# An antibody against a Eubacteriales glycosyltransferase

The binder, an antibody Fv, covers a mostly helical surface of a glycosyltransferase from Eubacteriales, where nonpolar side chains lie among acidic ones and loops form the rim. Every structure and outcome here is computed, so even believable binding effects remain unmeasured.

Target: MRSLDMKYSVLMPVYRKENPSYFYRAALSMMKQSVPPDEFVLVCDGPLTEELDAVIRELEETWFEQVKVVRLPENRGI

Starting design: VH: EVQLQESGPGLVQPSQSLSITCTVSGFSLNYKGVHWVRQSPGKGLEWLGVIFLVDVTDYNAAFISRLSISKDNSKSQVFFKMNSLQTNDTAIYFCVRKDYKIRAFEYWGQGTLVTVSA VL: DVLMTQTPLSLPVSLGDQASISCRSSQTLLSSKGNNRLEWYLQKPGQSPKLLIYKASNRFSGVPDRFSGSGSGTDFTLKISRVEAADLGVYYCFQSYYAQLTFGGGTKLEIK

Backbone model:
């Protein structure tokens, strides 16, 4: 396996019932893998709680280049 | 205005534990993580770890076995604890916050010198 | 983990000289979006480190234009066109792309 040339994206859905701490730990563990994703897309499926929005803002601040936040206006069950 | 200030013991004996308190103002620990960095004669600047807003921590792998970071949001304080100090842990210890727009360490405490000596 | 190698370790200069400091990373710092997550910090004696450059080439607010950063991927350079006494201290490069955040070993800019 050639780890240095592997590029991949991760898509992670988020909706208002997500546990903020478990979500953040899962996201951080993906970024700490030996071959981290080149792109980490967080899809916010409808409006989130204030706490989840704060967690996503801090995650984006820490991993700006890999993290991309996509916000959907209504929960669609993605 | 964002400010961070470290308060530590100054002198520590080998094998003992180090505890440093970072007191912050001008922002809330409910919304921003705080990083720790030290400067030593042997290695210059080293990133040590971070505590995020949901009490999630991440540590420099070289320090993970002896480092613990915690906080009290209501007191605006972050606590740094490192066990099993040796003389090469002599350093100035800083608490640091990133700026959200530029994603870089803009806000540094003044630092606290910790000397590890027998 | 990403190793950050700075050269030289010590850079003696006369005031008014041009100074050039090299930083090399063991892994690319260039994102798929075209940004290099490389920063430069200056620590003057008795002071906390101060941000000079972010994204490899962007001067932080209040940093004089005699400071310039360049490079991409794994090789980066900080240049000071005319060294002043206020520029003396230790310069550090820093990568903020990978989760294990790492500094270079530092370059001491000092008077001959």
């Amino acid at each position: 396996m050639r780890s240095l040339d592997m590029k991949y994206s991760v898509l992670m859905p988020v909706y208002r019932k997500e546990n903020p701490s478990y979500f953040y730990r899962a996201a951080l563990s993906m970024m700490k893998q030996s071959v981290p994703p080149d792109e980490f897309v967080l899809v916010c499926d409808g409006p989130l709680t204030e706490e989840l929005d704060a967690v996503i803002r801090e995650l984006e601040e820490t991993w700006f280049e890999q993290v991309k936040v996509v916000r959907l206006p209504e929960n669609r069950g993605i | 205005e964002v400010q961070l200030q470290e308060s530590g013991p100054g002198l520590v004996q080998p094998s003992q534990s180090l505890s440093i308190t970072c007191t912050v103002s001008g922002f809330s620990l409910n919304y921003k993580g705080v990083h720790w960095v030290r400067q030593s004669p042997g290695k210059g600047l080293e990133w040590l770890g971070v505590i995020f807003l949901v009490d999630v921590t991440d540590y420099n792998a070289a320090f993970i076995s002896r480092l613990s970071i915690s906080k009290d949001n209501s007191k605006s304080q972050v606590f740094f604890k490192m066990n099993s100090l040796q003389t090469n842990d002599t350093a100035i210890y800083f608490c640091v916050r990133k700026d959200y727009k530029i994603r870089a360490f803009e806000y540094w405490g003044q630092g606290t010198l910790v000397t590890v000596s027998a | 983990d990403v190793l950050m190698t700075q050269t030289p370790l010590s850079l003696p200069v006369s005031l008014g000289d041009q100074a050039s400091i090299s930083c090399r990373s063991s892994q690319t710092l260039l994102s798929s979006k075209g940004n290099n997550r490389l920063e430069w910090y200056l620590q003057k004696p008795g002071q906390s480190p101060k941000l000079l450059i972010y994204k490899a080439s962007n001067r932080f607010s209040g940093v004089p234009d005699r400071f310039s950063g360049s490079g991409s991927g794994t090789d980066f350079t900080l240049k000071i066109s005319r060294v002043e006494a206020a520029d003396l201290g230790v310069y550090y490069c820093f990568q903020s792309y990978y989760a294990q955040l790492t500094f270079g070993g530092g370059t001491k800019l000092e008077i001959k």

Numbering is sequential along each chain. Binder residues carry VH or VL; all others are the target's. Each round is compared with the working design, the best so far.

## Tyr24 and the loop rim

Problem: What does VH V56I + VH Y100W + VL Y97F do in round 1?

Solution: Predicted affinity falls sharply. Previously, VH Val56 in CDR-H2 touched Tyr24, VH Tyr100 in CDR-H3 grazed Glu61, and VL Tyr97 in CDR-L3 lay against Glu65 and Gln66. These swaps look conservative, yet the variant has no reliable pose to explain the loss.

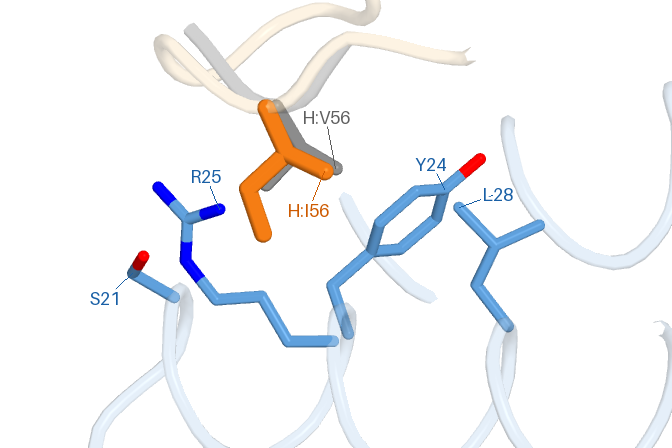
VH V56I, overlaid on the earlier pose near Tyr24 and Arg25, with the old side chain gray, the new orange and target residues blue. Throughout, dashed lines are the polar contacts of just the one model drawn; the text counts only contacts that most of the models share.

Problem: How does VH Y100F + VL S32T + VL Y97R fare?

Solution: Predicted affinity again drops steeply, with no trustworthy pose. VL Ser32 in CDR-L1 had hydrogen-bonded to Asp38. Arginine at VL 97 might seem suited to nearby acids, but this combination gives that idea no support.

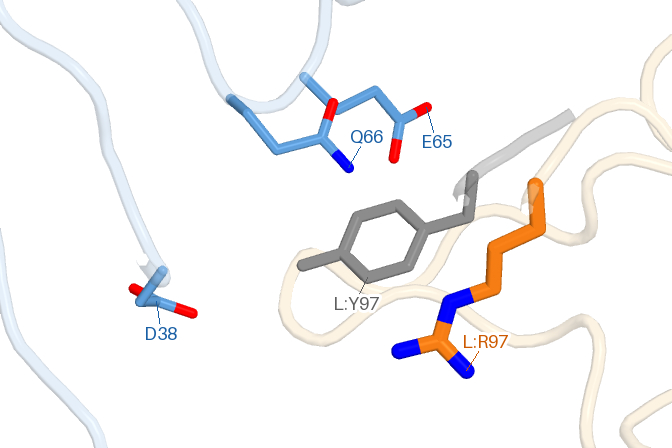
VL Y97R with Asp38, Glu65 and Gln66.

Problem: What follows from VH V56I + VL N35S + VL A99S?

Solution: A large fall in predicted affinity. VL Asn35 had hydrogen-bonded to Glu65, and VL Ala99 had brushed Met31, Lys32 and Trp63. The shorter serine at VL 35 may not reach Glu65, though the pose is too uncertain to tell.

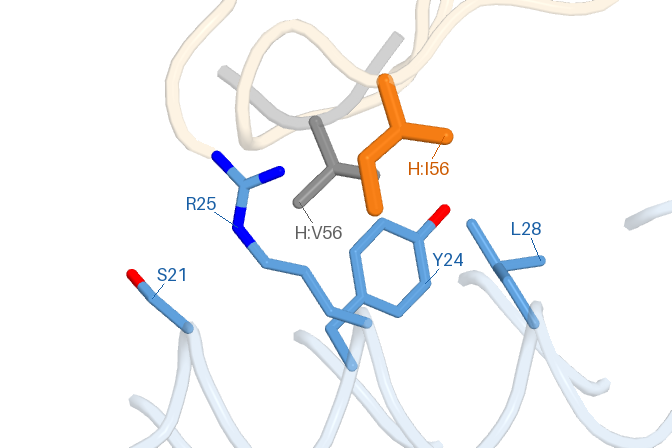
VH V56I with Ser21, Tyr24, Arg25 and Leu28.

## The helical face under VH

Problem: Round 4 makes one CDR-H2 swap, VH L53I. What happens?

Solution: Predicted affinity rises. Like leucine, isoleucine nestles against Ala54, Val55 and Glu58, and its backbone now hydrogen-bonds to Glu58. Branching nearer the backbone may seat the loop better. VL Lys33 also shifts its hydrogen bond from the backbone of Glu65 to that of Phe64. The swap is kept.

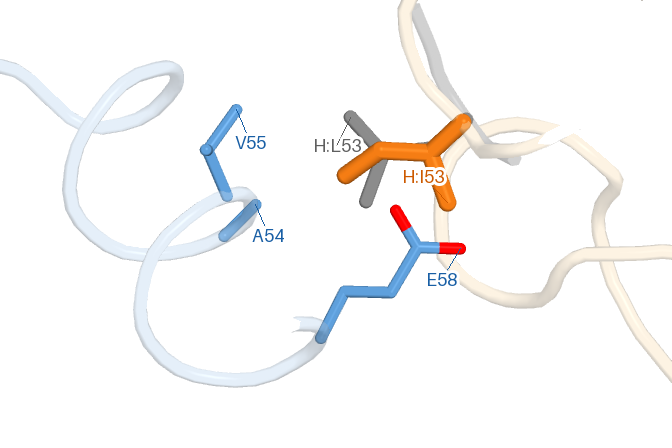
VH L53I with Ala54, Val55 and Glu58.

Problem: What is the effect of VH V54L + VH K98P + VH R103K?

Solution: Predicted affinity climbs, and all three swaps carry forward. The longer VH Leu54 trades Ser21 and Tyr24 for Pro20 and Glu51. In CDR-H3, VH Lys103 retains contact with Phe64 and adds a hydrogen bond to the Glu61 backbone. VH 98 makes no lasting contact either way, though proline may stiffen the loop. The credit cannot be divided.

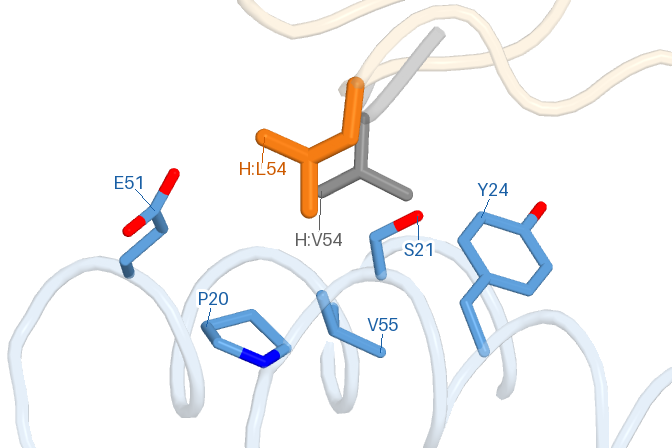
VH V54L with Pro20, Ser21, Tyr24 and Glu51.

Problem: How does VH K32L, in CDR-H1, compare?

Solution: Predicted affinity falls. VH Lys32 formed a salt bridge with Glu61, whereas leucine merely rests against Glu58. In this setting, the lost charge pair apparently goes uncompensated.

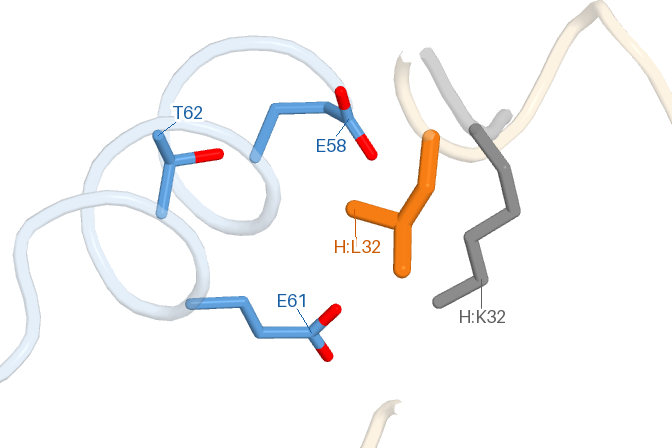
VH K32L with Glu58, Glu61 and Thr62.

Problem: What does VH I53T do?

Solution: It lowers predicted affinity. Threonine keeps Tyr24 and the backbone bond to Glu58 but loses Ala54 and Val55. Since threonine is also branched near the backbone, nonpolar bulk seems to matter as well.

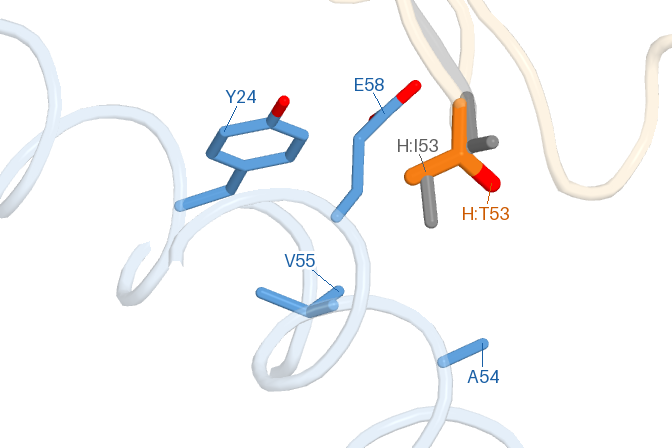
VH I53T with Tyr24, Ala54, Val55 and Glu58.

Problem: Where does VH F52I + VH V56I + VL Y98V lead?

Solution: To a steep fall in predicted affinity. VH 52 loses Thr62 along with its ring, VH 56 exchanges Arg25 for Ser21, and VL 98 adds Lys32 to Pro36. The VH Lys32 salt bridge and the VH Ile53 backbone bond both vanish, suggesting that VH sits less well.

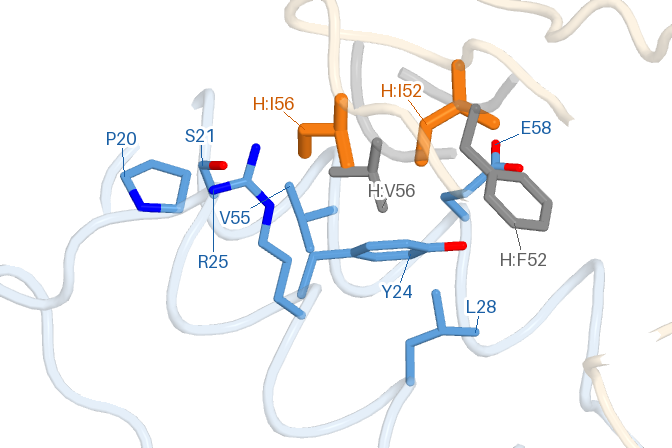
VH V56I + VH F52I with Tyr24, Arg25, Leu28 and Glu58.

Problem: Round 9 tries VH G33R + VH L54M + VH V56L. What results?

Solution: Predicted affinity plunges. VH Arg33 gains a salt bridge with Glu58 and a hydrogen bond to Thr62, VH Met54 adds Val55, and VH Leu56 keeps the same partners. However, VH Lys32 loses its salt bridge and VH Ile53 its backbone bond. Arginine in place of tiny glycine may crowd its neighbours.

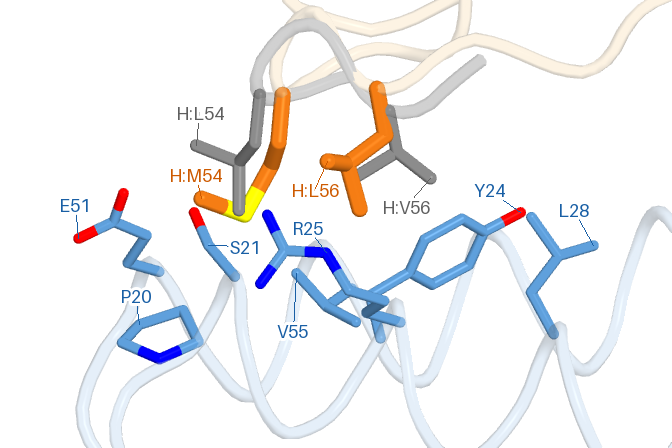
VH L54M + VH V56L with Pro20, Tyr24, Arg25 and Val55.

Problem: What about VH I53A + VH D58S + VH Y100I?

Solution: Predicted affinity is far lower, and no dependable pose emerges. The swaps shrink the nonpolar anchor at VH 53, remove the charge pairing VH Asp58 with Lys32, and take away the ring beside Glu61. Any could contribute.

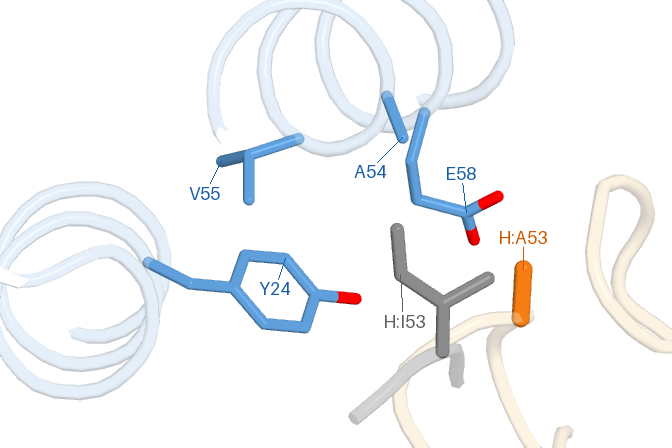
VH I53A with Tyr24, Ala54, Val55 and Glu58.

Problem: How does VH L54I + VH D58E + VL Y97R perform?

Solution: Predicted affinity falls heavily. Glutamate preserves the charge facing Lys32 but lengthens its reach, while the other swaps alter side chains that met Pro20 and Gln66. With the pose unresolved, the cause stays open.

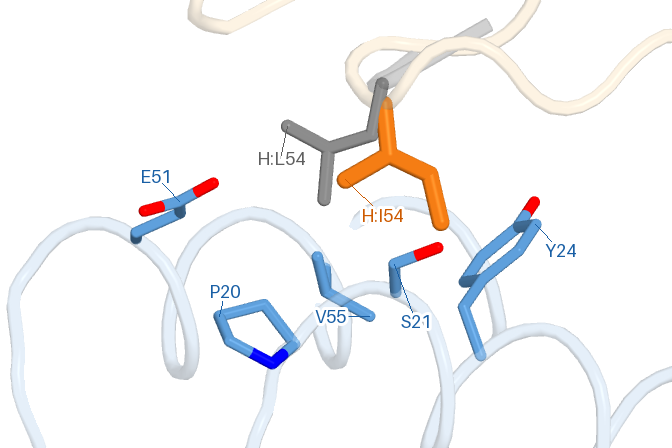
VH L54I with Pro20, Tyr24, Glu51 and Val55.

## Glu65 and the neighbouring helix

Problem: What does VL R37M, in CDR-L1, change?

Solution: Predicted affinity holds about steady, and the working design stays. Methionine still touches Glu65 but cannot form arginine's salt bridge. That bridge may be dispensable, or offset by new contacts such as VH His35 with Trp63.

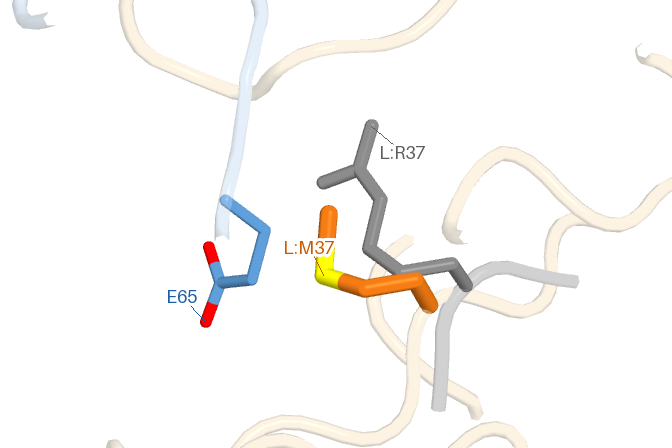
VL R37M with Glu65.

Problem: What comes of VH I53W + VH L54W + VH T57E?

Solution: Predicted affinity drops sharply, without a credible pose. Adjacent tryptophans may be too bulky for the patch around Val55 and Pro20. Glutamate also brings charge to where VH Thr57 skimmed nonpolar Leu28.

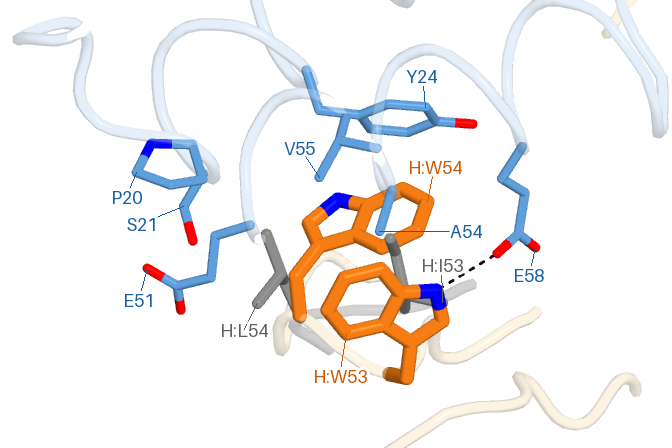
VH L54W + VH I53W with Pro20, Tyr24, Val55 and Glu58.

Problem: How does VH I53Y + VH L54I + VL Y98F compare?

Solution: Predicted affinity is much reduced. VH Tyr53 hydrogen-bonds to the Val55 backbone but gives up Tyr24 and the bond to Glu58. VH Ile54 leaves Pro20 and Glu51 for Tyr24 and Val55, while VL Phe98 stays on Pro36. The rearranged CDR-H2 is the likelier cause.

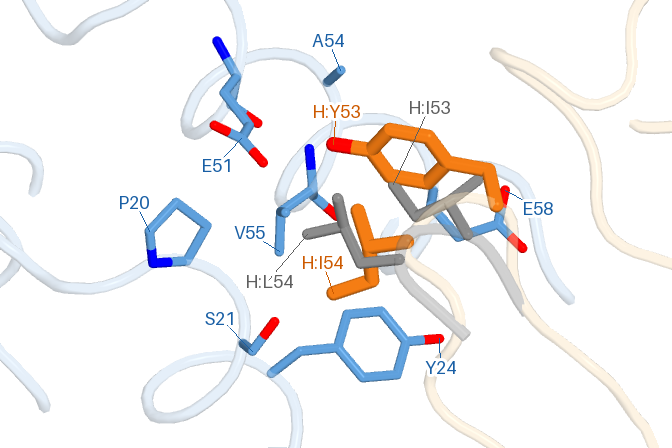
VH I53Y + VH L54I with Pro20, Tyr24, Val55 and Glu58.

Problem: What does VH K32L + VH K101G + VL R37M do?

Solution: Predicted affinity rises, and the swaps are kept. VH Lys101 had no stable contact, but the glycine forms a backbone-to-backbone hydrogen bond with Glu61. VH Leu32 gives up its salt bridge and meets Thr62, as does VH Pro98, while VL Met37 stays against Glu65 without the charge pair. Alone, VH K32L lowered predicted affinity and VL R37M was neutral. This points to glycine letting CDR-H3 approach the helix, although it is never tested separately.

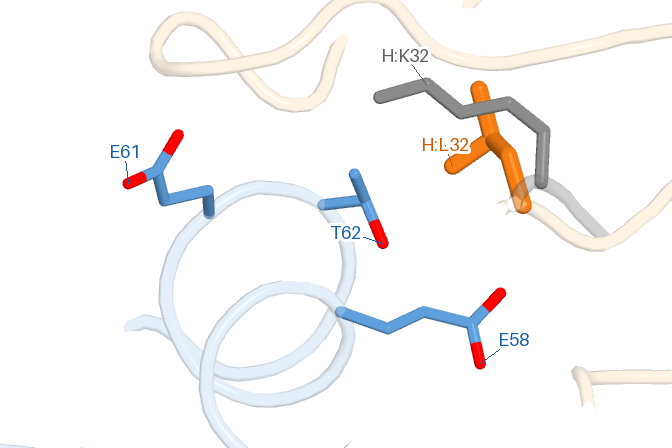
VH K32L with Glu58, Glu61 and Thr62.

## What this target wants

The best design overall comes from round 15, with predicted affinity far above the start and a confidently modelled interface.

Final design: VH: EVQLQESGPGLVQPSQSLSITCTVSGFSLNYLGVHWVRQSPGKGLEWLGVIFILDVTDYNAAFISRLSISKDNSKSQVFFKMNSLQTNDTAIYFCVRPDYGIKAFEYWGQGTLVTVSA VL: DVLMTQTPLSLPVSLGDQASISCRSSQTLLSSKGNNMLEWYLQKPGQSPKLLIYKASNRFSGVPDRFSGSGSGTDFTLKISRVEAADLGVYYCFQSYYAQLTFGGGTKLEIK

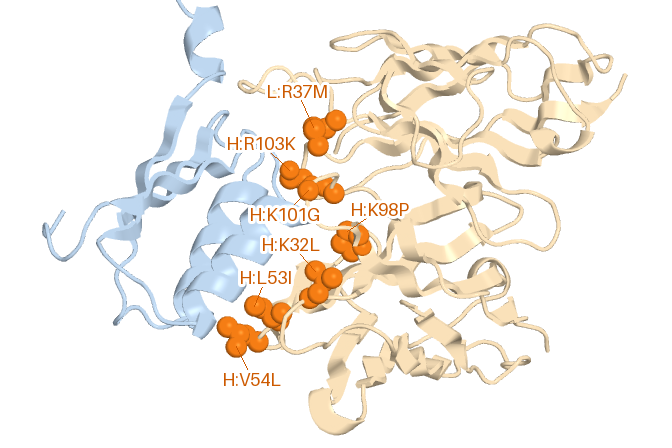
The final complex, with the target pale blue, the binder pale orange and side chains that differ from the start as orange spheres.

The predictions favor medium nonpolar side chains in CDR-H2, most clearly isoleucine at VH 53 against Tyr24, Ala54 and Val55. Beside it, the best design uses VH Phe52, Leu54 and Val56, with VH Asp58 pairing with Lys32.

Along the acidic helix, the predictions favor backbone hydrogen bonds, from VH Gly33 and Ile53 to Glu58 and from VH Gly101 to Glu61. VH Leu32 is supported only alongside its companion swaps. At the rim, VL Ser31, VL Asn35 and VH Lys103 give Glu65 polar partners, while VL Tyr97 holds Gln66 and Asp38.

Avoid threonine at VH 53. Be wary of alanine or aromatics there, arginine at VH 33, and replacing VH Val56, VH Tyr100 or VL Tyr97, although these lower predicted affinity only as parts of combinations. On this acidic surface, close fit appears to count for more than added positive charge.